The target is a MurR/RpiR family transcriptional regulator from Bacillota.

Target sequence: MQIIKTSVIENIKHNFEELFPAEKKTAQYILDHLEEVTLLNISQLAKKAHASEASIVRMAKHLGYNGFFQMRLLLSNDVA

Starting nanobody, numbered sequentially along the chain: EVQLVESGGGVVQPGGSLRLSCAASGFTSIILAMYWYRQAAGIERELIASIDDEGDTRYVDSVKGRFTISRDNSENTMYLQMNSLRAEDTGLYYCAADELGPGFETLSYWGQGTLVTVSS

In silico complex, binder last:
């Protein structure tokens, strides 16, 4: 099995410099609050990261996820 | 029905300029970002420029300083100003867009492409 899906944490770290400024705000918040973020809805995350819901979805897409819900679910696997 | 329609392609000499347009219609939600991709013959389509809904732009190194992506604030029209064109810029240029979906997913759309030929 040659293709291994990278963790959300590794994905954020690897792509961090390529994220837009608004996306970096959310990405940094996730890295600093891994366990908390697995329990947040998108509105709560946007508020805490000082970002828009749109920018969170853009970040998730940039990292290869189809949106916020998929990204959070996979993050939960990483922190379990 | 969502549509992206490119225009402005053509034949130009090296060193010349072209301005591509992408007219977007039919979106019912926020357009998260818009993109220009380029495909040369026999090569995979490559992202060359992007602009998000906050106006932030990104470019691949091969076009930095020569190409400018912009978006008209009065309509959903994106532009690519291409200056100092080179033979290697020849290819089919596609507009793409990401729309915010109702479940906070991304819905992606593509145009049909407009041909740019840089040739002496």
């Amino acid at each position: 099995m040659q293709i291994i899906k990278t963790s959300v944490i590794e994905n954020i770290k690897h792509n961090f410099e390529e994220l837009f400024p608004a996306e970096k705000k959310t990405a940094q918040y996730i890295l600093d609050h891994l366990e908390e973020v697995t329990l947040l809805n998108i509105s709560q995350l946007a508020k805490k990261a000082h970002a828009s819901e749109a920018s969170i979805v853009r970040m998730a897409k940039h990292l290869g996820y189809n949106g916020f819900f998929q990204m959070r679910l996979l993050l939960s696997n990483d922190v379990a | 029905e969502v549509q992206l329609v490119e225009s402005g392609g053509g034949v130009v000499q090296p060193g010349g300029s072209l301005r591509l347009s992408c007219a977007a219609s039919g979106f019912t939600s926020i357009i998260l970002a818009m993109y220009w991709y380029r495909q040369a013959a026999g090569i995979e389509r490559e992202l060359i420029a992007s602009i998000d809904d906050e106006g932030d732009t990104r470019y691949v190194d091969s076009v930095k300083g020569r190409f400018t992506i912009s978006r008209d604030n009065s309509e959903n029209t994106m532009y690519l100003q291409m200056n100092s064109l080179r033979a290697e810029d020849t290819g089919l240029y596609y507009c793409a867009a990401d729309e915010l979906g109702p479940g906070f997913e991304t819905l992606s759309y593509w145009g049909q492409g407009t041909l740019v030929t840089v040739s002496s």

None of these binders was made or assayed; all structures and effects on binding are predictions.

What do D53→Y and E54→W, both in the nanobody's CDR2, do to binding?

Result: They are predicted to impair binding relative to the starting design, which serves as the baseline. Two acidic side chains become large aromatics, but neither design can be placed reliably on the target, so contacts offer no explanation.

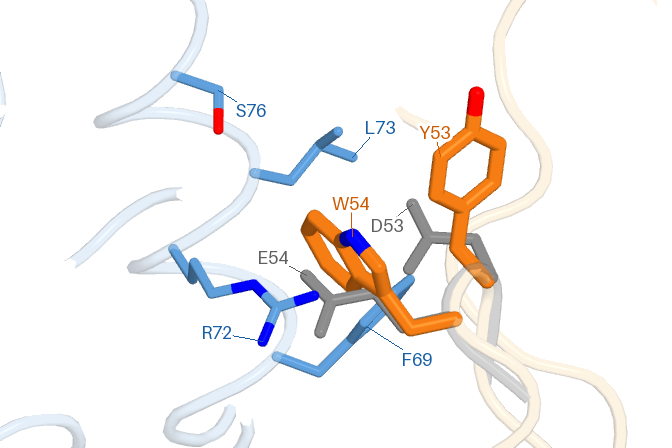
D53→Y and E54→W near target F69, R72, L73 and S76, with the baseline overlaid on the mutant's pose (old side chains gray, new ones orange, target residues blue). Dashes in these pictures mark polar contacts in a single prediction; only those that persist from model to model count as bonds in the text.

How does the nanobody fare with L32→D in CDR1 and S108→R in CDR3?

Result: The modelled interaction gets weaker. Both mutations put a charge where there was none. The binding geometry is still uncertain, leaving the cause open.

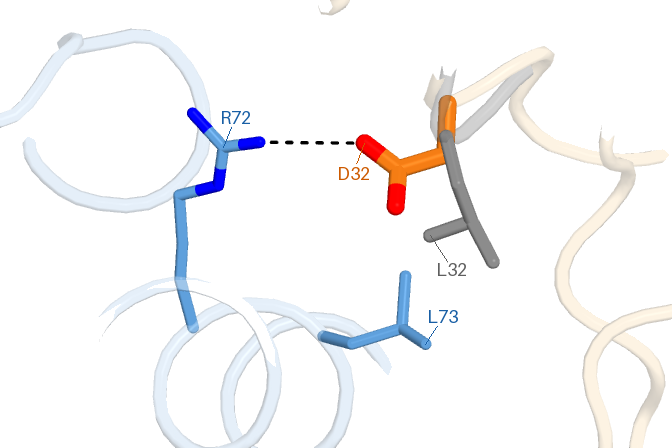
L32→D near target R72 and L73, with the baseline overlaid on the mutant's pose.

What happens with S50→W in CDR2 and T106→S in CDR3?

Result: This mutant is predicted to improve binding and becomes the baseline. A credible complex appears, in which the indole of W50 rests against target F20. Binder S106 lies against target K61 and forms a backbone-to-backbone hydrogen bond with target N66. Aromatic packing and backbone pairing could both help settle the nanobody, though neither mutation can be credited alone.

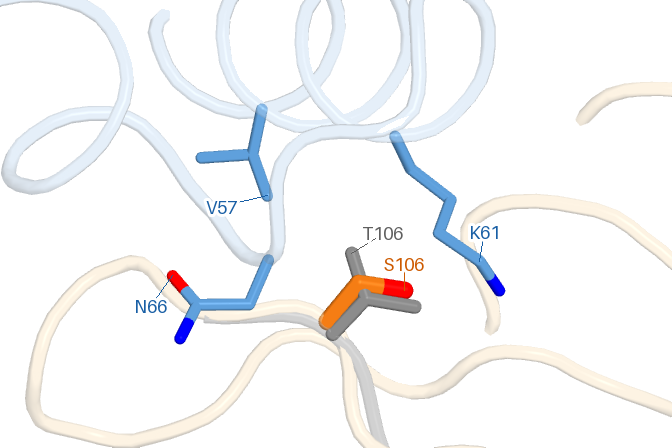
T106→S beside target V57, K61 and N66.

What follows from combining W50→S in CDR2 with F104→G in CDR3?

Result: Binding is predicted to diminish sharply. In the baseline, W50 meets target F20, while F104 sits against target I42 and V57 and hydrogen-bonds with target F68 through their backbones. The mutant has no dependable placement, plausibly because two aromatic surfaces disappear together and glycine loosens the loop.

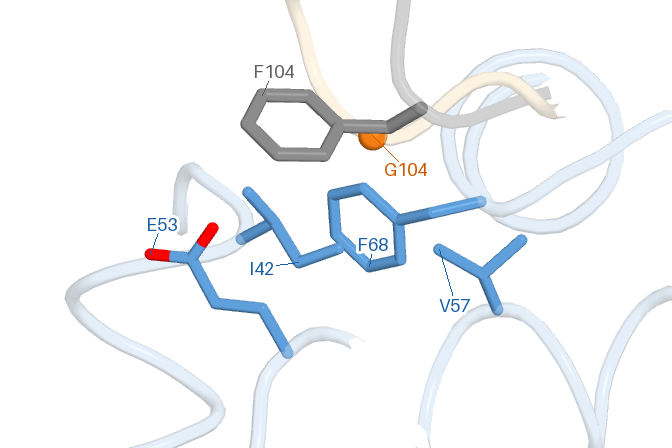
F104→G with target I42, E53, V57 and F68.

How do the CDR2 mutations D52→S and R58→K affect the interaction?

Result: The modelled interaction gets stronger, and both mutations join the baseline. Binder D52 forms a salt bridge with target R58 but also lies near the like-charged target E23. Serine gives up the bridge while staying against target F20 and R58, so relief of repulsion may outweigh the loss. At binder position 58, lysine keeps the contact with target F20 and trades a hydrogen bond to the target's L19 backbone for packing against its E18.

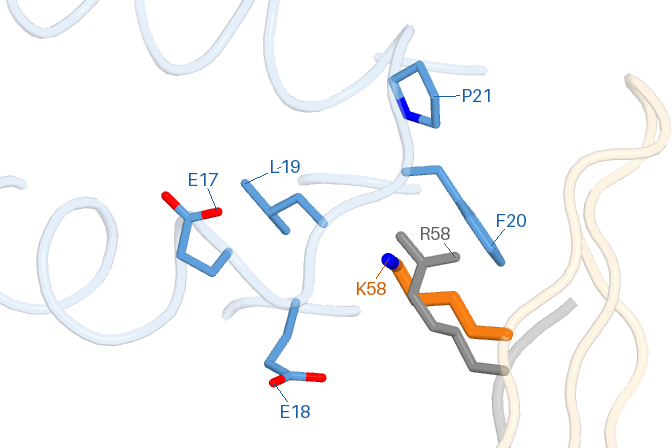
Binder R58→K beside target E17, E18, L19, F20 and P21.

What is the effect of Y35→D in CDR1 together with F104→P in CDR3?

Result: The pair is predicted to be very harmful, and the complex is no longer well defined. Aspartate is probably too short to replace the hydrogen bond from Y35 to target H62. Proline has no aromatic ring for target I42 and V57, and its constrained backbone, lacking an amide hydrogen, may disrupt pairing with target F68.

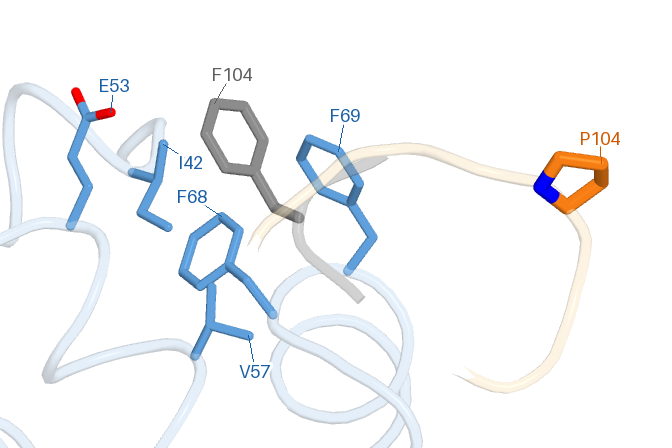
F104→P overlaid on the baseline's pose, with target I42, E53, V57, F68 and F69.

How does a mutant with I51→V and D56→M in CDR2 compare?

Result: Its modelled interaction is much weaker. V51 loses only a glancing contact with target F20, and M56 lies against target F20 and P21 just as aspartate does. Such small contact differences do not explain so large a drop.

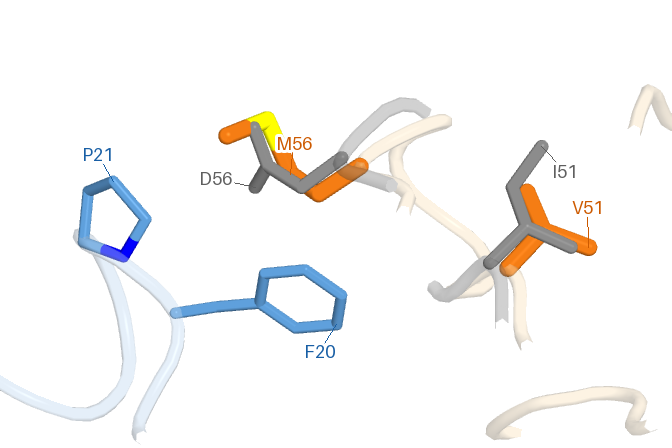
I51→V and D56→M near target F20 and P21.

What if Y35→G in CDR1 accompanies I51→L in CDR2?

Result: These mutations are predicted to impair binding. Glycine removes the hydrogen bond to target H62, and L51 no longer grazes target F20. Packing also disappears between binder L32 and target R58, and between binder D56 and target P21, suggesting that the disturbance spreads beyond the mutated sites.

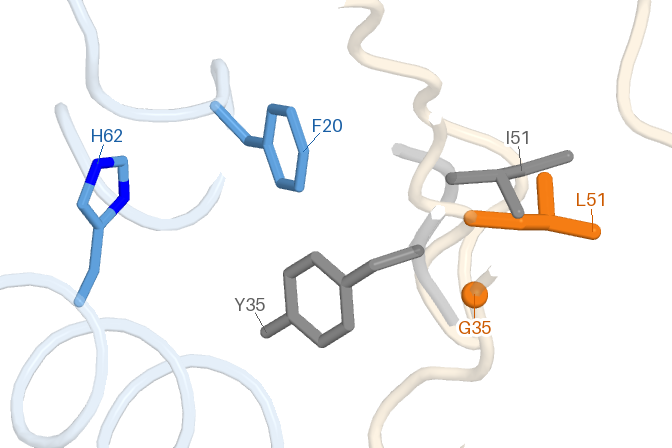
Y35→G and I51→L with target F20 and H62.

What do Y35→R in CDR1 and D56→N in CDR2 bring about?

Result: Predicted binding diminishes. Arginine does not take over tyrosine's bond to target H62, and the uncharged N56 keeps target F20 but loses P21. Binder F104 gains contact with target E53, but two polar links vanish: binder L32's backbone hydrogen bond to target R58 and binder D98's salt bridge with target K61. A more positive binder may be a poor match for this basic patch.

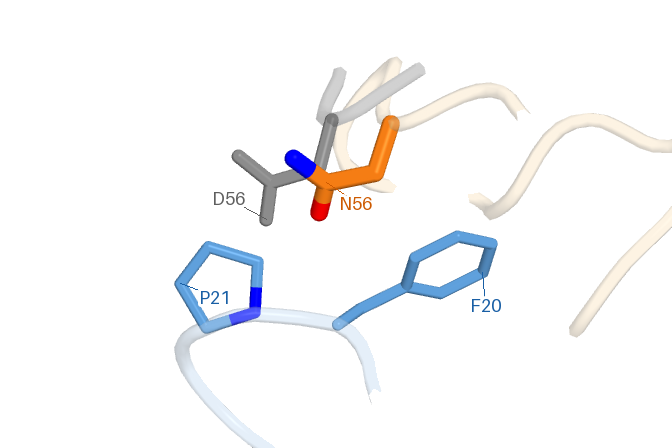
D56→N beside target F20 and P21.

How does binding respond to W50→L in CDR2 and D98→S in CDR3?

Result: The modelled interaction weakens greatly, and the nanobody's placement becomes uncertain. Leucine offers less surface than the tryptophan lying against target F20 and H62. Serine lacks the charge for D98's salt bridge with target K61. Either loss could contribute.

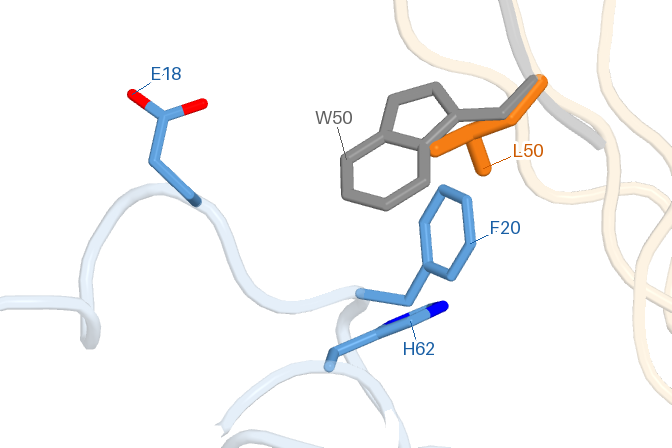
W50→L overlaid on the baseline's pose, with target E18, F20 and H62.

What about D98→Q and S106→L, both in CDR3?

Result: This mutant is predicted to impair binding severely and yields no trustworthy complex. Both original residues engage target K61, D98 by charge and S106 by packing. Glutamine is polar but neutral, and the bulkier leucine may crowd the spot where the loop pairs with the backbone of target N66.

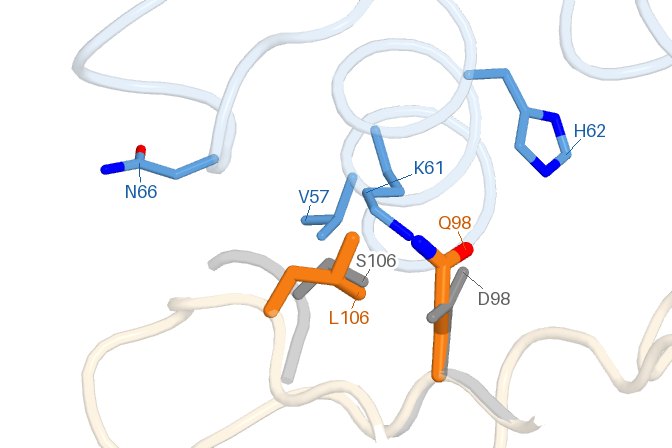
D98→Q and S106→L overlaid on the baseline's pose, with target V57, K61, H62 and N66.

What happens when CDR2 takes on D53→F and D56→Y?

Result: Binding is predicted to diminish steeply, with no reliable pose remaining. Phenylalanine cannot reproduce D53's salt bridge with target R58, and tyrosine puts a large ring where the compact D56 meets target F20 and P21. Lost charge and added bulk are both plausible causes.

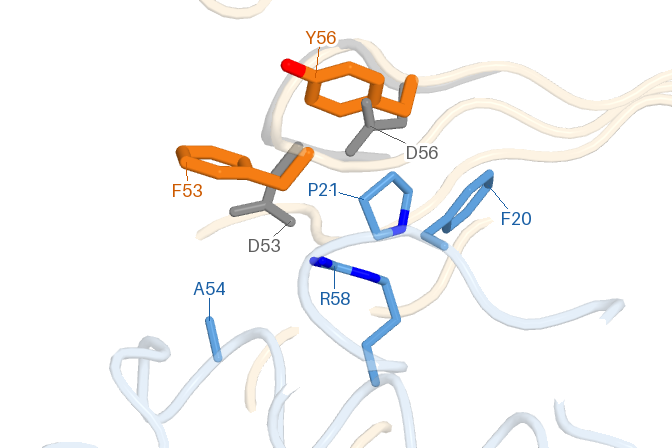
D53→F and D56→Y overlaid on the baseline's pose, with target F20, P21, A54 and R58.

How do S52→R in CDR2 and S108→A in CDR3 play out?

Result: They are predicted to be highly harmful, leaving the binding geometry unresolved. Binder S52 sits against target F20 and R58, where a long, positive arginine could cause crowding and repulsion. Alanine, meanwhile, lacks the hydroxyl with which S108 hydrogen-bonds to target K61.

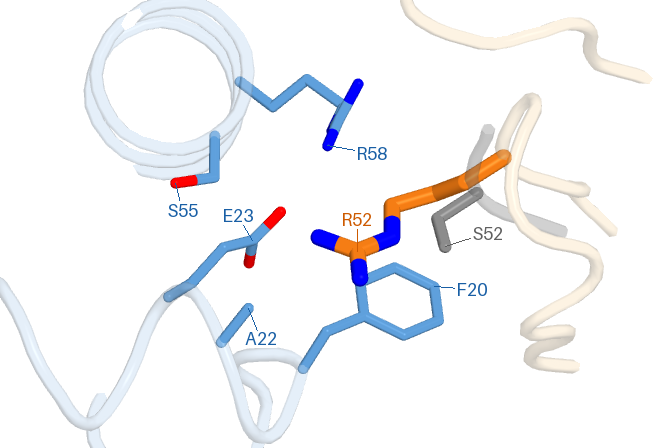
Binder S52→R with target F20, A22, E23, S55 and R58.

What comes of the charge reversals K58→E in CDR2 and E105→R in CDR3?

Result: The modelled interaction gets weaker. Binder E58 still meets target F20 but loses target E18, as might be expected between two acids. R105 only brushes target V57, N66 and G67, as glutamate does. Binder L32 also loses its backbone hydrogen bond to target R58.

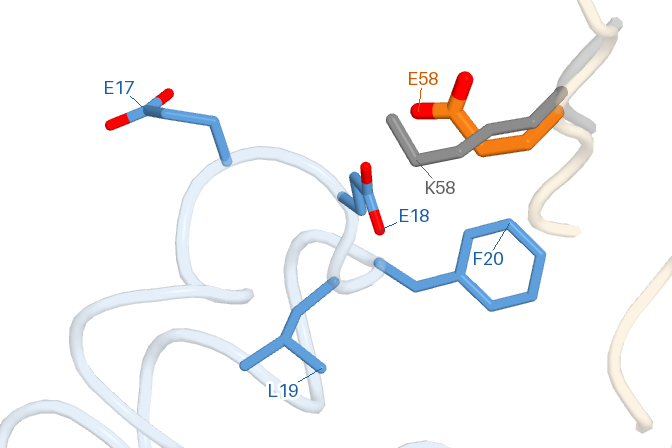
Binder K58→E beside target E17, E18, L19 and F20.

What is the effect of pairing W50→S in CDR2 with G103→R in CDR3?

Result: The pair is predicted to boost binding, and this mutant becomes the baseline. The contacts do not readily explain why. Tryptophan's packing against target F20 and H62 shrinks to a faint touch on F20, R103 only grazes target F69, and binder L32 loses its backbone hydrogen bond to target R58. Tryptophan is evidently dispensable here, which suggests that F104→G contributes to the drop seen in the earlier W50→S mutant.

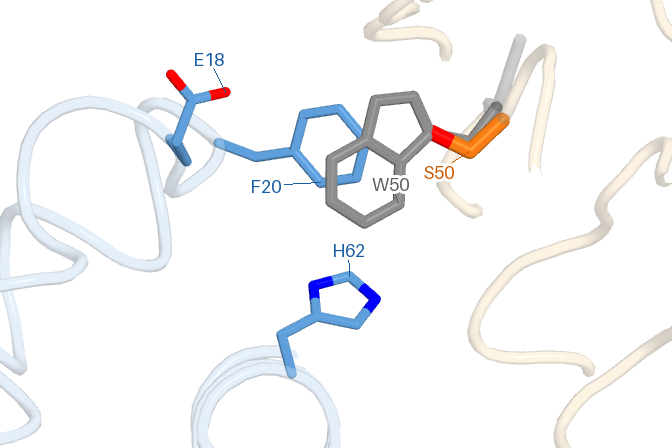
W50→S with target E18, F20 and H62.

How does the nanobody fare with S52→W and D53→Q in CDR2?

Result: Its modelled interaction gets far weaker. W52 keeps target F20 and R58 and also reaches H62, while Q53 replaces the salt bridge to target R58 with a hydrogen bond and packing. Binder E54, F104 and S106 gain interactions with target R58, E53 and K61, respectively. However, binder L32 leaves target A54 and V57, and binder Y35 loses its bond to target H62. The large indole may shift the interface in a way that added contacts cannot repay.

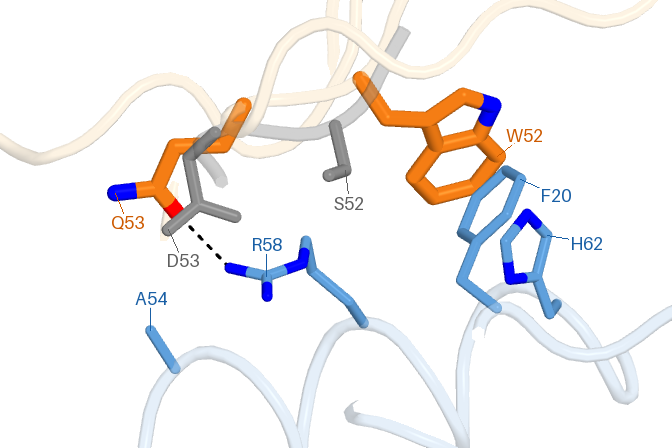
S52→W and D53→Q with target F20, A54, R58 and H62.

What do the CDR3 mutations D98→A and F104→I do?

Result: They are predicted to impair binding greatly, and the mutant cannot be placed with confidence. Alanine removes the carboxylate that pairs with target K61. Isoleucine remains hydrophobic, but its branched shape may fit target I42, V57 and F69 less well than a flat ring.

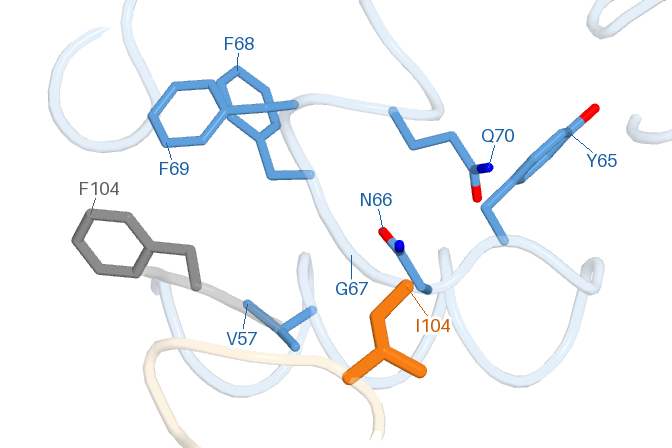
F104→I overlaid on the baseline's pose, with target V57 and Y65 through Q70.

What if CDR1 carries L32→E and Y35→R?

Result: The combination is predicted to be harmful. E32 packs and hydrogen-bonds with target R58 but gives up leucine's contacts with target A54 and V57. R35 loses the bond to target H62 and merely skims target K61. Binder A33 and L100 gain contact with target R58 and A54, respectively, while binder F104 loses target V57. The new interactions seem not to offset the lost nonpolar packing and tyrosine bond.

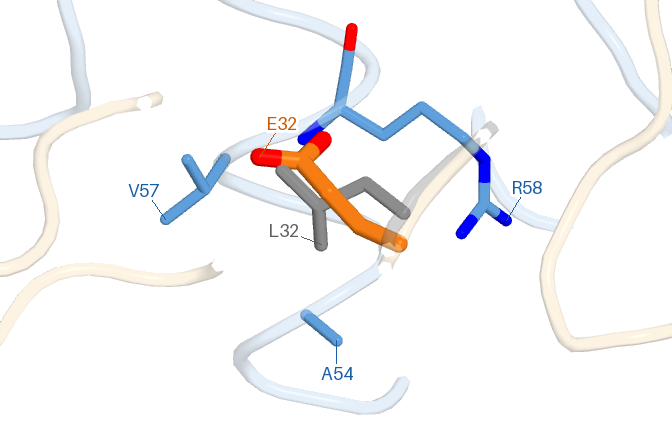
L32→E beside target A54, V57 and R58.

How does binding respond to F104→Y and S106→T in CDR3?

Result: The mutations are predicted to be harmless, leaving binding about the same, and the baseline is kept. Y104 preserves the packing against target I42, V57 and F69 and the backbone bond with F68, and adds a hydrogen bond to target E53. T106 retains serine's contacts with target K61 and N66, and binder E105 now packs against that N66. These conservative changes appear to preserve the fit without bettering it.

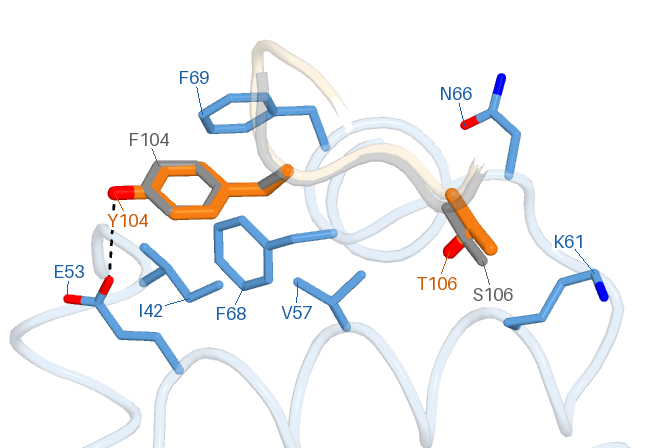
F104→Y and S106→T with target I42, E53, V57, K61, N66, F68 and F69.

The best design overall carries D52→S, R58→K, G103→R and T106→S, with position 50 back at its original serine. It is predicted to bind far better than the start, and its modelled interface is moderately confident.

Final sequence: EVQLVESGGGVVQPGGSLRLSCAASGFTSIILAMYWYRQAAGIERELIASISDEGDTKYVDSVKGRFTISRDNSENTMYLQMNSLRAEDTGLYYCAADELGPRFESLSYWGQGTLVTVSS

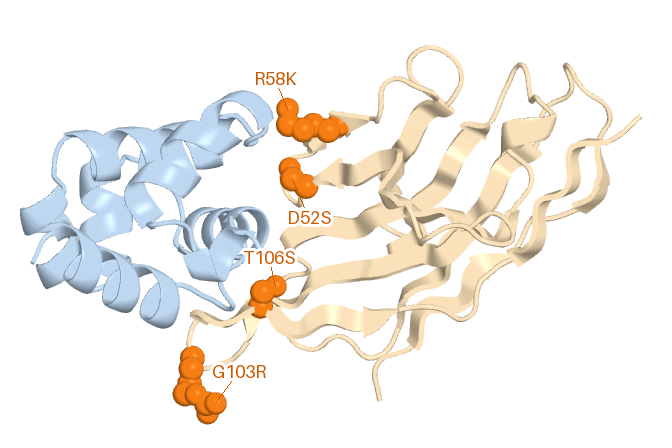
The whole final complex, with the target pale blue, the binder pale orange and side chains that differ from the start as orange spheres.

Because every mutant changes two residues, preferences at single positions are inferences. In CDR3, the predictions favor an aromatic ring at 104, phenylalanine or tyrosine, against target I42, V57 and F69, and a small serine or threonine at 106. The backbones of these two residues pair with target F68 and N66. Target K61 is best served by the binder's acidic D98 and hydrogen-bonding S108. In CDR1, the predictions favor leucine at 32 against target A54 and V57, and tyrosine at 35 to reach target H62.

In CDR2, they favor a small, neutral residue at 52, acids at 53 and 54 for salt bridges with target R58, aspartate at 56 against target F20 and P21, and lysine at 58 beside target E18. They disfavor bulky side chains at binder positions 52, 53 and 56, charges at 32 and 35, an acid at 58, and loss of either the charge at 98 or the aromatic ring at 104.